# Mutating a minibinder against a Nocardia death-on-curing toxin

The surface this binder covers is a mostly helical patch on a Nocardia toxin of the death-on-curing family, from a type II toxin-antitoxin system. Valines, an alanine and a leucine give it a hydrophobic middle, with charged side chains, especially arginines, around the edges.

The target sequence: MTEYLTVGDLLKVNAAVLGAEWPAIRDAGLVAAAAARPAATVFGEDAYPDLAGKVAAMMHSLVRSHPFLDGNKRTGWVAARLLARLNDHTIALTENEAFDLVVELAAVDTEVPALAKRLKVEPIT

The starting design, an 85-residue minibinder: MSEEERRRVIREATRIFLEAGGSGNIFVAFPRISRVLLEAGVITPEQTYDFFLRFIDIVFLLQDNDDDDEEERLERFFERVFESQ

All structures and binding outcomes here are computed by a prediction model, and none is measured in the lab. Each variant is built on, and compared with, the best design so far, called the template.

## F60L

Phe60, on the binder's third helix, rests against the target's Leu82 and Arg85. With F60L, the binder is predicted to fall far short of the template.

The model cannot place it reliably on the target. Leucine is still hydrophobic, but it probably cannot replace a broad ring lying along an arginine side chain.

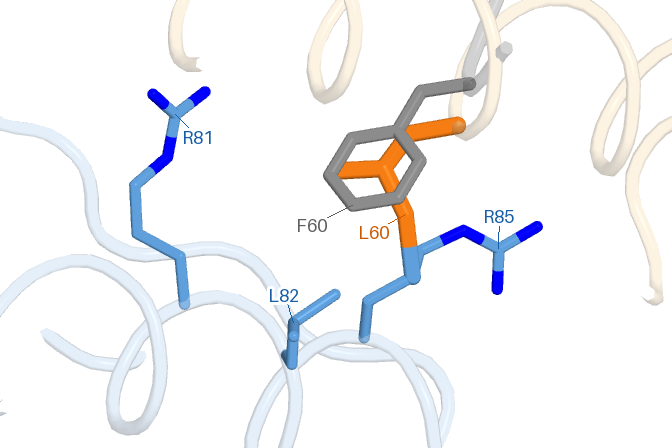
F60L near the target's Arg81, Leu82 and Arg85, with the old side chain in gray, the new one in orange and target residues in blue. These views use one predicted model apiece and draw its polar contacts as dashes; the text follows the consensus of the predictions, so the two can differ.

## F27I and F52T

The binder's Phe27, on helix 2, touches the target's Lys12, Val13 and Leu82, while its Phe52, on helix 3, covers Ala16, Val17 and Val78. The double variant behaves in the model as a badly compromised binder.

No dependable binding mode emerges. Swapping both rings for smaller, beta-branched side chains may leave the hydrophobic middle poorly covered, though either mutation could be responsible.

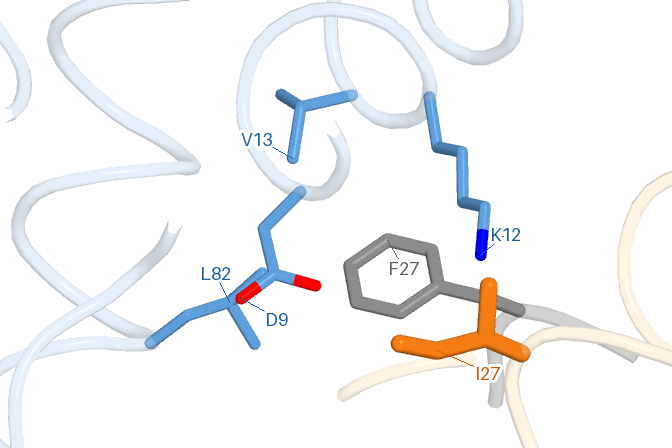
F27I, laid onto the template's pose, near the target's Asp9, Lys12, Val13 and Leu82.

## Y49F and R54Q

On binder helix 3, Tyr49 lies against the target's Val17 and Arg74, and Arg54 has no lasting target contact. The result is a much looser predicted binder than the template.

Its placement is uncertain. Losing the tyrosine hydroxyl could matter beside an arginine, but the accompanying loss of charge clouds the picture.

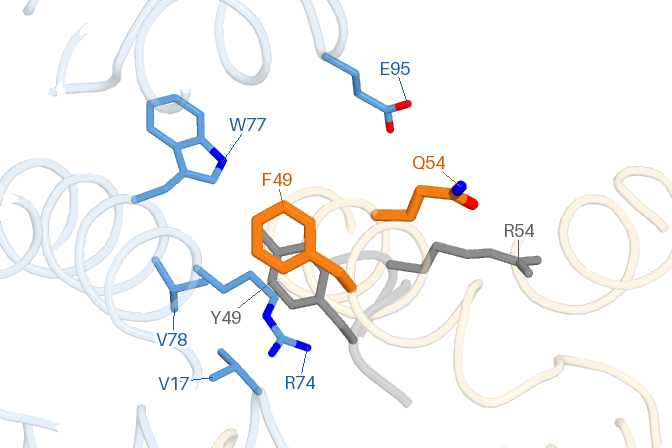
Y49F and R54Q, with the target's Val17, Arg74, Trp77, Val78 and Glu95.

## F27Y

This mutation adds a hydroxyl to the binder ring that meets the target's Lys12, Val13 and Leu82. Predicted affinity is far lower than the template's.

The complex is no longer well defined. A longer, polar-tipped side chain may fit badly against valine and leucine, which offer its hydroxyl no side-chain partner.

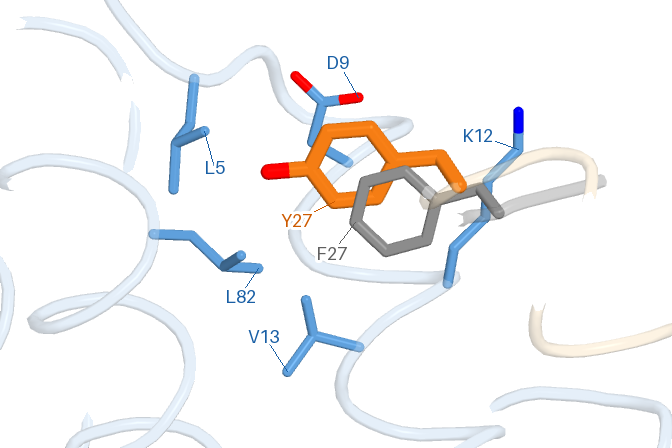
F27Y beside the target's Leu5, Asp9, Lys12, Val13 and Leu82.

## F27Q

Here glutamine replaces the same binder ring over the target's Lys12, Val13 and Leu82. This variant is expected to bind much more loosely than the template.

The model finds no convincing fit. As with tyrosine, the likely cost is a polar group on a largely nonpolar spot.

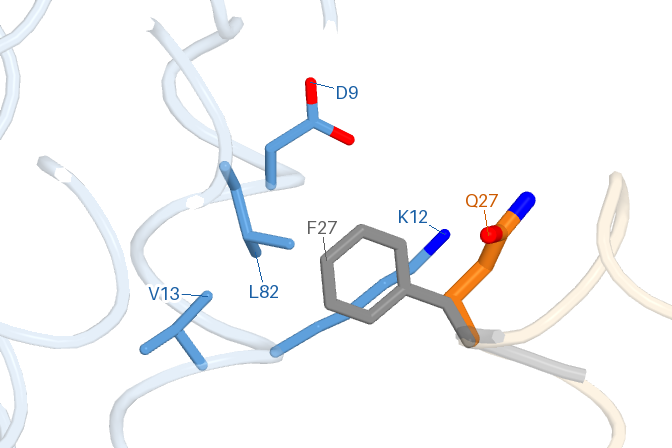
F27Q, overlaid on the template's pose, with the target's Asp9, Lys12, Val13 and Leu82.

## R35F

Arg35, on binder helix 2, makes no persistent contact with the target. With phenylalanine there, predicted affinity worsens sharply.

The binder has no trustworthy position, a result the contacts do not explain.

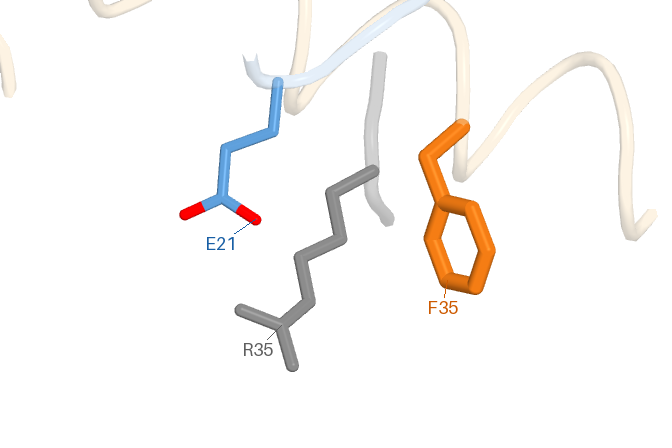
R35F and the target's Glu21.

## F52R and L53S

The binder's Phe52 covers the target's Ala16, Val17 and Val78, while its neighbor Leu53 only grazes Trp77, Val78, Arg81 and Glu95. In the prediction, this pair greatly underperforms the template.

The docking is unresolved. Burying arginine against hydrophobic residues is probably costly, although serine also removes nonpolar surface and may share the blame.

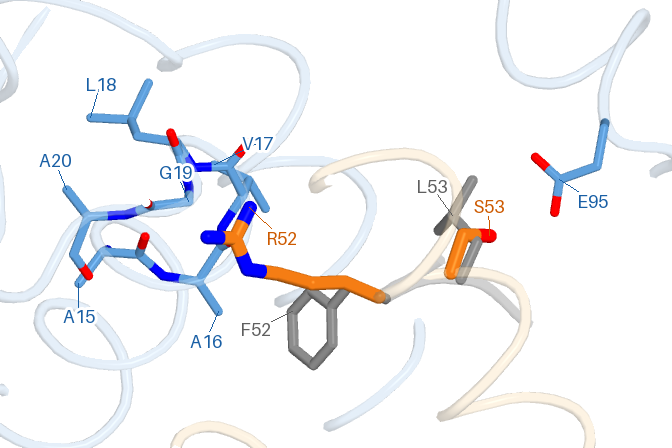
F52R and L53S, placed on the template's pose, with the target's Ala15 through Ala20 and Glu95.

## Y49V

This mutation alone replaces the binder tyrosine that touches the target's Val17 and Arg74. The variant is modelled as a severely weakened binder.

It settles into no clear orientation. Valine is short and lacks both ring and hydroxyl, so it probably cannot bridge the two target residues.

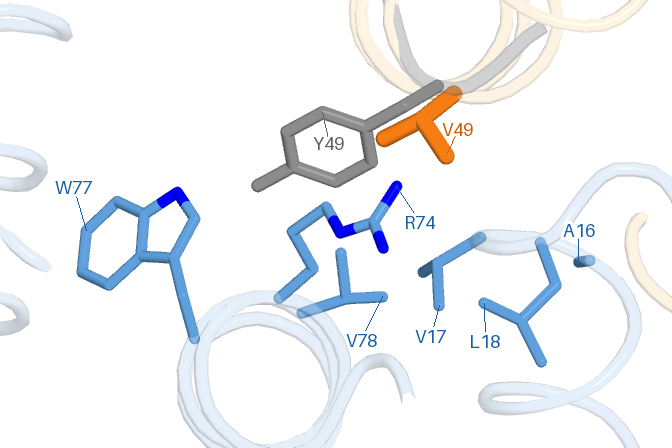
Y49V, superimposed on the template's pose, with the target's Ala16, Val17, Leu18, Arg74, Trp77 and Val78.

## R35A

The binder's Arg35, which has no stable partner on the target, now becomes alanine. The outcome is a far looser predicted binder than the template.

Again the placement is unreliable, and contacts offer no explanation. Since both large and small replacements suffer, the arginine may help the binder's own fold or charge balance.

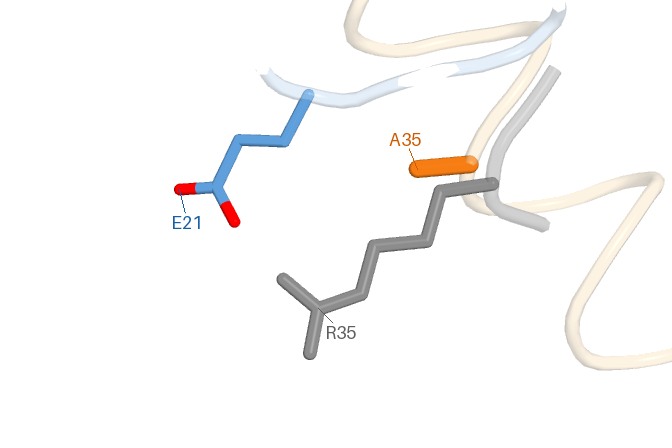
R35A and the target's Glu21.

## Y49D and D57E

The binder's Tyr49 meets the target's Val17 and Arg74, and its Asp57, further along helix 3, forms a salt bridge with Arg81. Affinity, as computed, is much lower than the template's.

No firm interface is found. Aspartate might seem a match for Arg74, but it gives up the ring against Val17, while the longer glutamate could disturb the salt bridge. These effects cannot be separated.

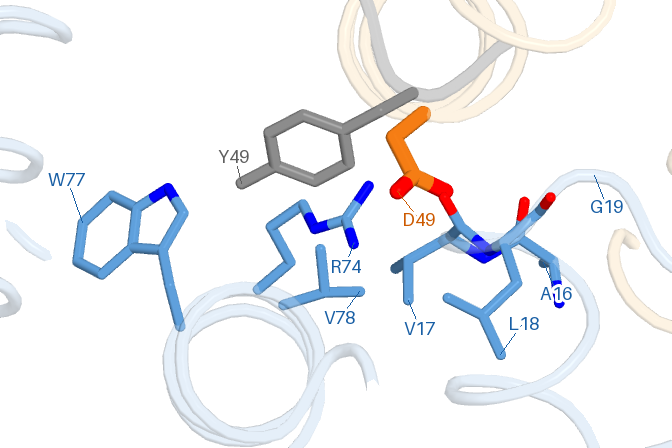
Y49D, laid onto the template's pose, near the target's Ala16 through Gly19, Arg74, Trp77 and Val78.

## I56F

Ile56, on binder helix 3, sits against the target's Val78. With I56F, the design is predicted to bind far more loosely than the template.

The model is unsure where the binder belongs. A rigid ring may be too bulky here, crowding the target or neighboring binder side chains.

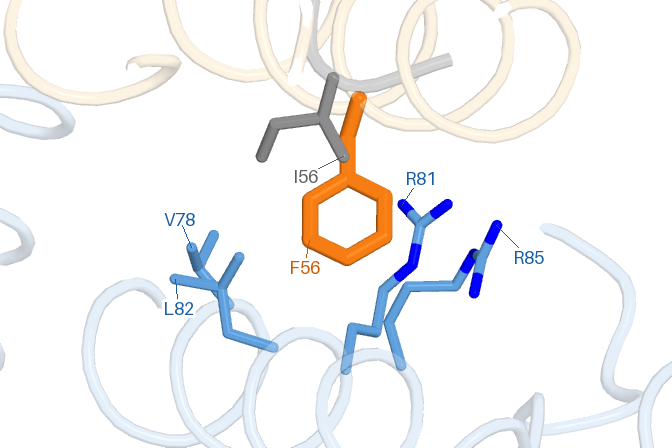
I56F with the target's Val78, Arg81, Leu82 and Arg85.

## Y49F and F78Y

The binder's Tyr49, against the target's Val17 and Arg74, loses its hydroxyl, while the binder's Phe78, on helix 4 and without regular target contact, gains one. Expected affinity drops steeply.

The bound arrangement is again in doubt. Both variants containing Y49F fare poorly, which hints that the hydroxyl matters, but neither tests it alone.

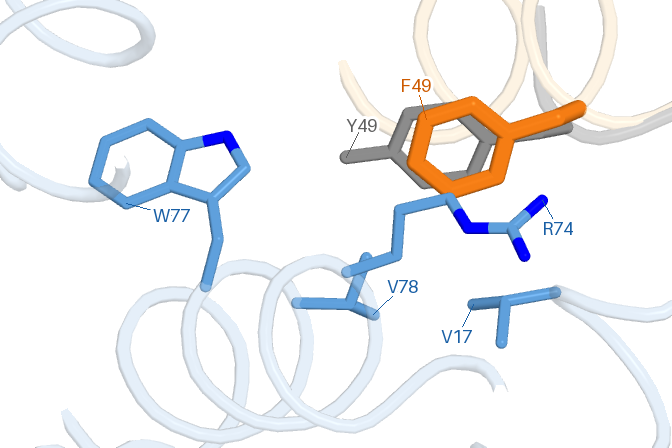
Y49F near the target's Val17, Arg74, Trp77 and Val78.

## A29T and Q63D

Ala29, on binder helix 2, has no consistent target contact, while Gln63, on helix 3, hydrogen bonds to the target's Arg85. The pair is predicted to perform far below the template.

No credible complex forms in the model. Aspartate complements arginine in charge but may be too short for this bond, or threonine may strain the binder's helix.

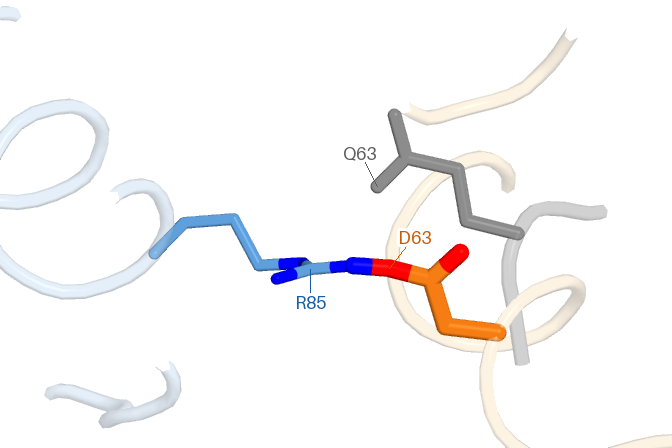
Q63D and the target's Arg85.

## F30Y

Phe30, on binder helix 2, rests on the target's Ala16. The tyrosine variant behaves in the model as an improved binder and becomes the template.

Tyr30 keeps the Ala16 contact, while the binder's Thr48 loses touch with the target's Gly19. No new hydrogen bond to the target appears, so the contacts leave the gain unexplained. The hydroxyl may simply suit a partly exposed position.

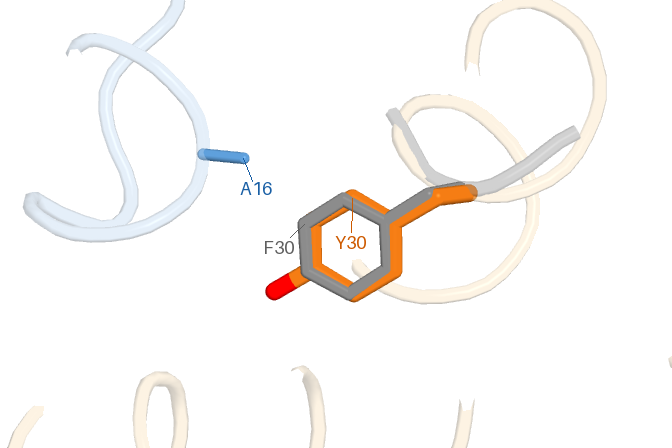
F30Y against the target's Ala16.

## F27L and L53M

In the new template, the binder's Phe27 touches the target's Asp9, Lys12 and Val13, and its Leu53 just brushes Val78, Arg81 and Glu95. The double variant is a tighter predicted binder, and both mutations carry forward.

Leu27 keeps the ring's partners and also reaches Leu82. Met53 settles against Arg81, and the binder's Gln63 now nestles against Arg85. Leucine, nonpolar unlike the earlier tyrosine and glutamine, plausibly fits this spot well, and flexible methionine can follow an arginine's hydrocarbon stem. Neither is tested alone, so the credit belongs to the pair.

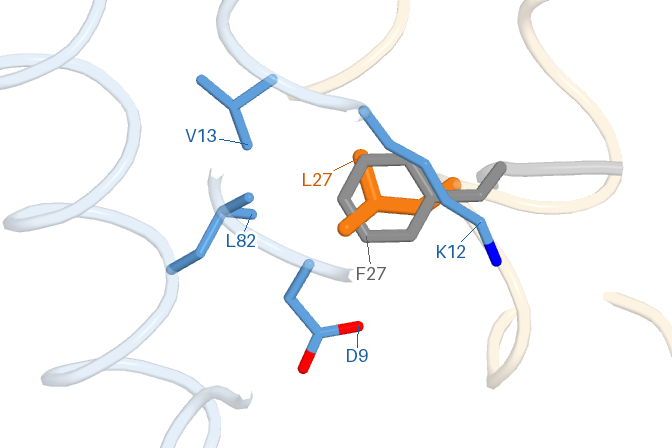
F27L with the target's Asp9, Lys12, Val13 and Leu82.

## R73E

Arg73, on binder helix 4, has no sustained contact with the target. With glutamate there, predicted affinity is higher than the template's, and the mutation is kept.

Glu73 finds no steady target partner either, so direct contacts cannot account for this. The charge reversal might favor an arginine-rich patch from a distance, or help the binder's fold.

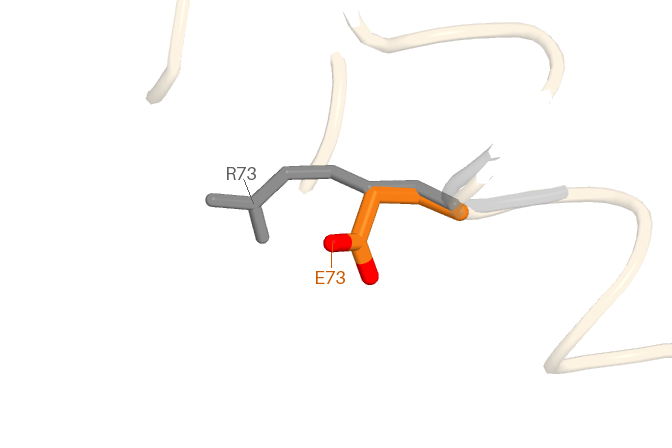
R73E, with no target residue close enough to draw.

## Y49I

The binder's Tyr49 still lies against the target's Val17 and Arg74 in the updated template. With isoleucine, the design is expected to bind much more loosely.

The model loses track of the binding mode. Together with valine, this suggests that hydrophobicity cannot substitute for tyrosine's reach, flat ring and polar tip.

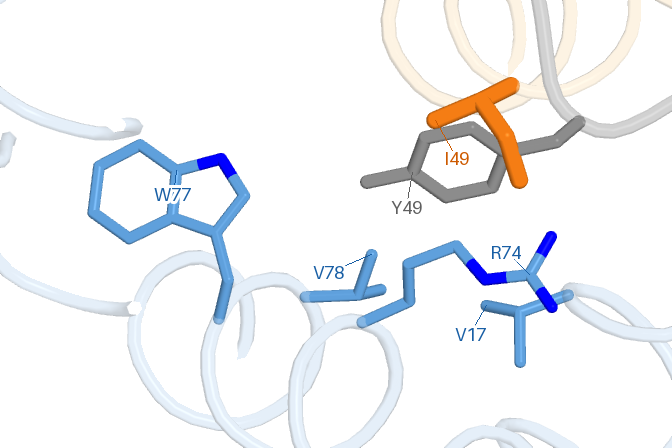
Y49I beside the target's Val17, Arg74, Trp77 and Val78.

## Y49M and F60Y

The binder's Tyr49 contacts the target's Val17 and Arg74, while its Phe60 leans on Leu82 and Arg85, with a backbone hydrogen bond to the latter. Predicted affinity falls far below the template's.

The binder's position is poorly determined. Methionine lacks tyrosine's ring and hydroxyl, and Tyr60 may bring a polar group too near Leu82. Either could be the cause.

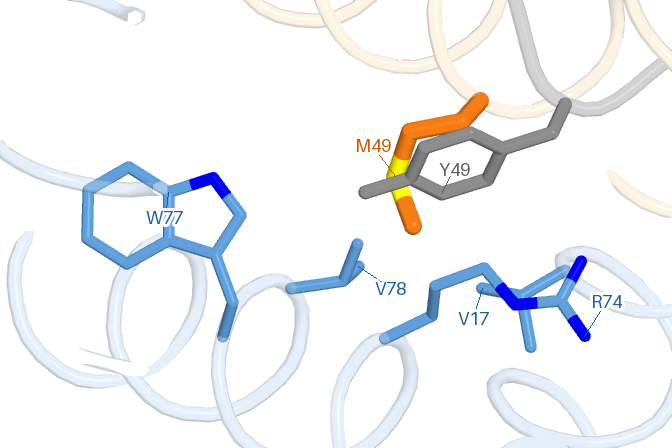
Y49M near the target's Val17, Arg74, Trp77 and Val78.

## The resulting design

The best design overall carries F27L, F30Y, L53M and R73E. It is predicted to bind far better than the starting design, with a confidently modelled interface.

Its sequence: MSEEERRRVIREATRIFLEAGGSGNILVAYPRISRVLLEAGVITPEQTYDFFMRFIDIVFLLQDNDDDDEEEELERFFERVFESQ

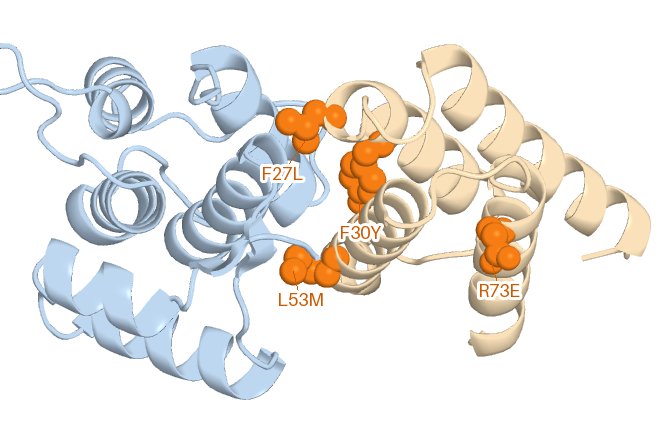
The final complex, with the target in pale blue, the binder in pale orange and side chains that differ from the start as orange spheres.

## What this target wants

Over the hydrophobic middle, the predictions favor a nonpolar residue at binder position 27, against the target's Val13 and Leu82, and aromatic rings at 30, 49 and 52. Tyr30 covers Ala16, Tyr49 spans Val17 and Arg74, and Phe52 lies across Ala16, Val17 and Val78. Every variant replacing Tyr49 or Phe52 fares much worse, although Phe52 is only changed alongside another residue.

Along the target's arginines, they favor nonpolar contact combined with polar partners. The binder's Met53 and Asp57 engage Arg81, though Asp57 also sits near the like-charged Glu95 of the target. Phe60 lies against Leu82 and Arg85, with Gln63 hydrogen bonding to that arginine and Asp64 forming a salt bridge to it.

The predictions argue against polar side chains at binder position 27, aliphatic ones at 49, phenylalanine at 56 and leucine at 60. They also favor keeping the binder's Arg35 and placing glutamate at 73, a reminder that residues without steady target contacts can still matter.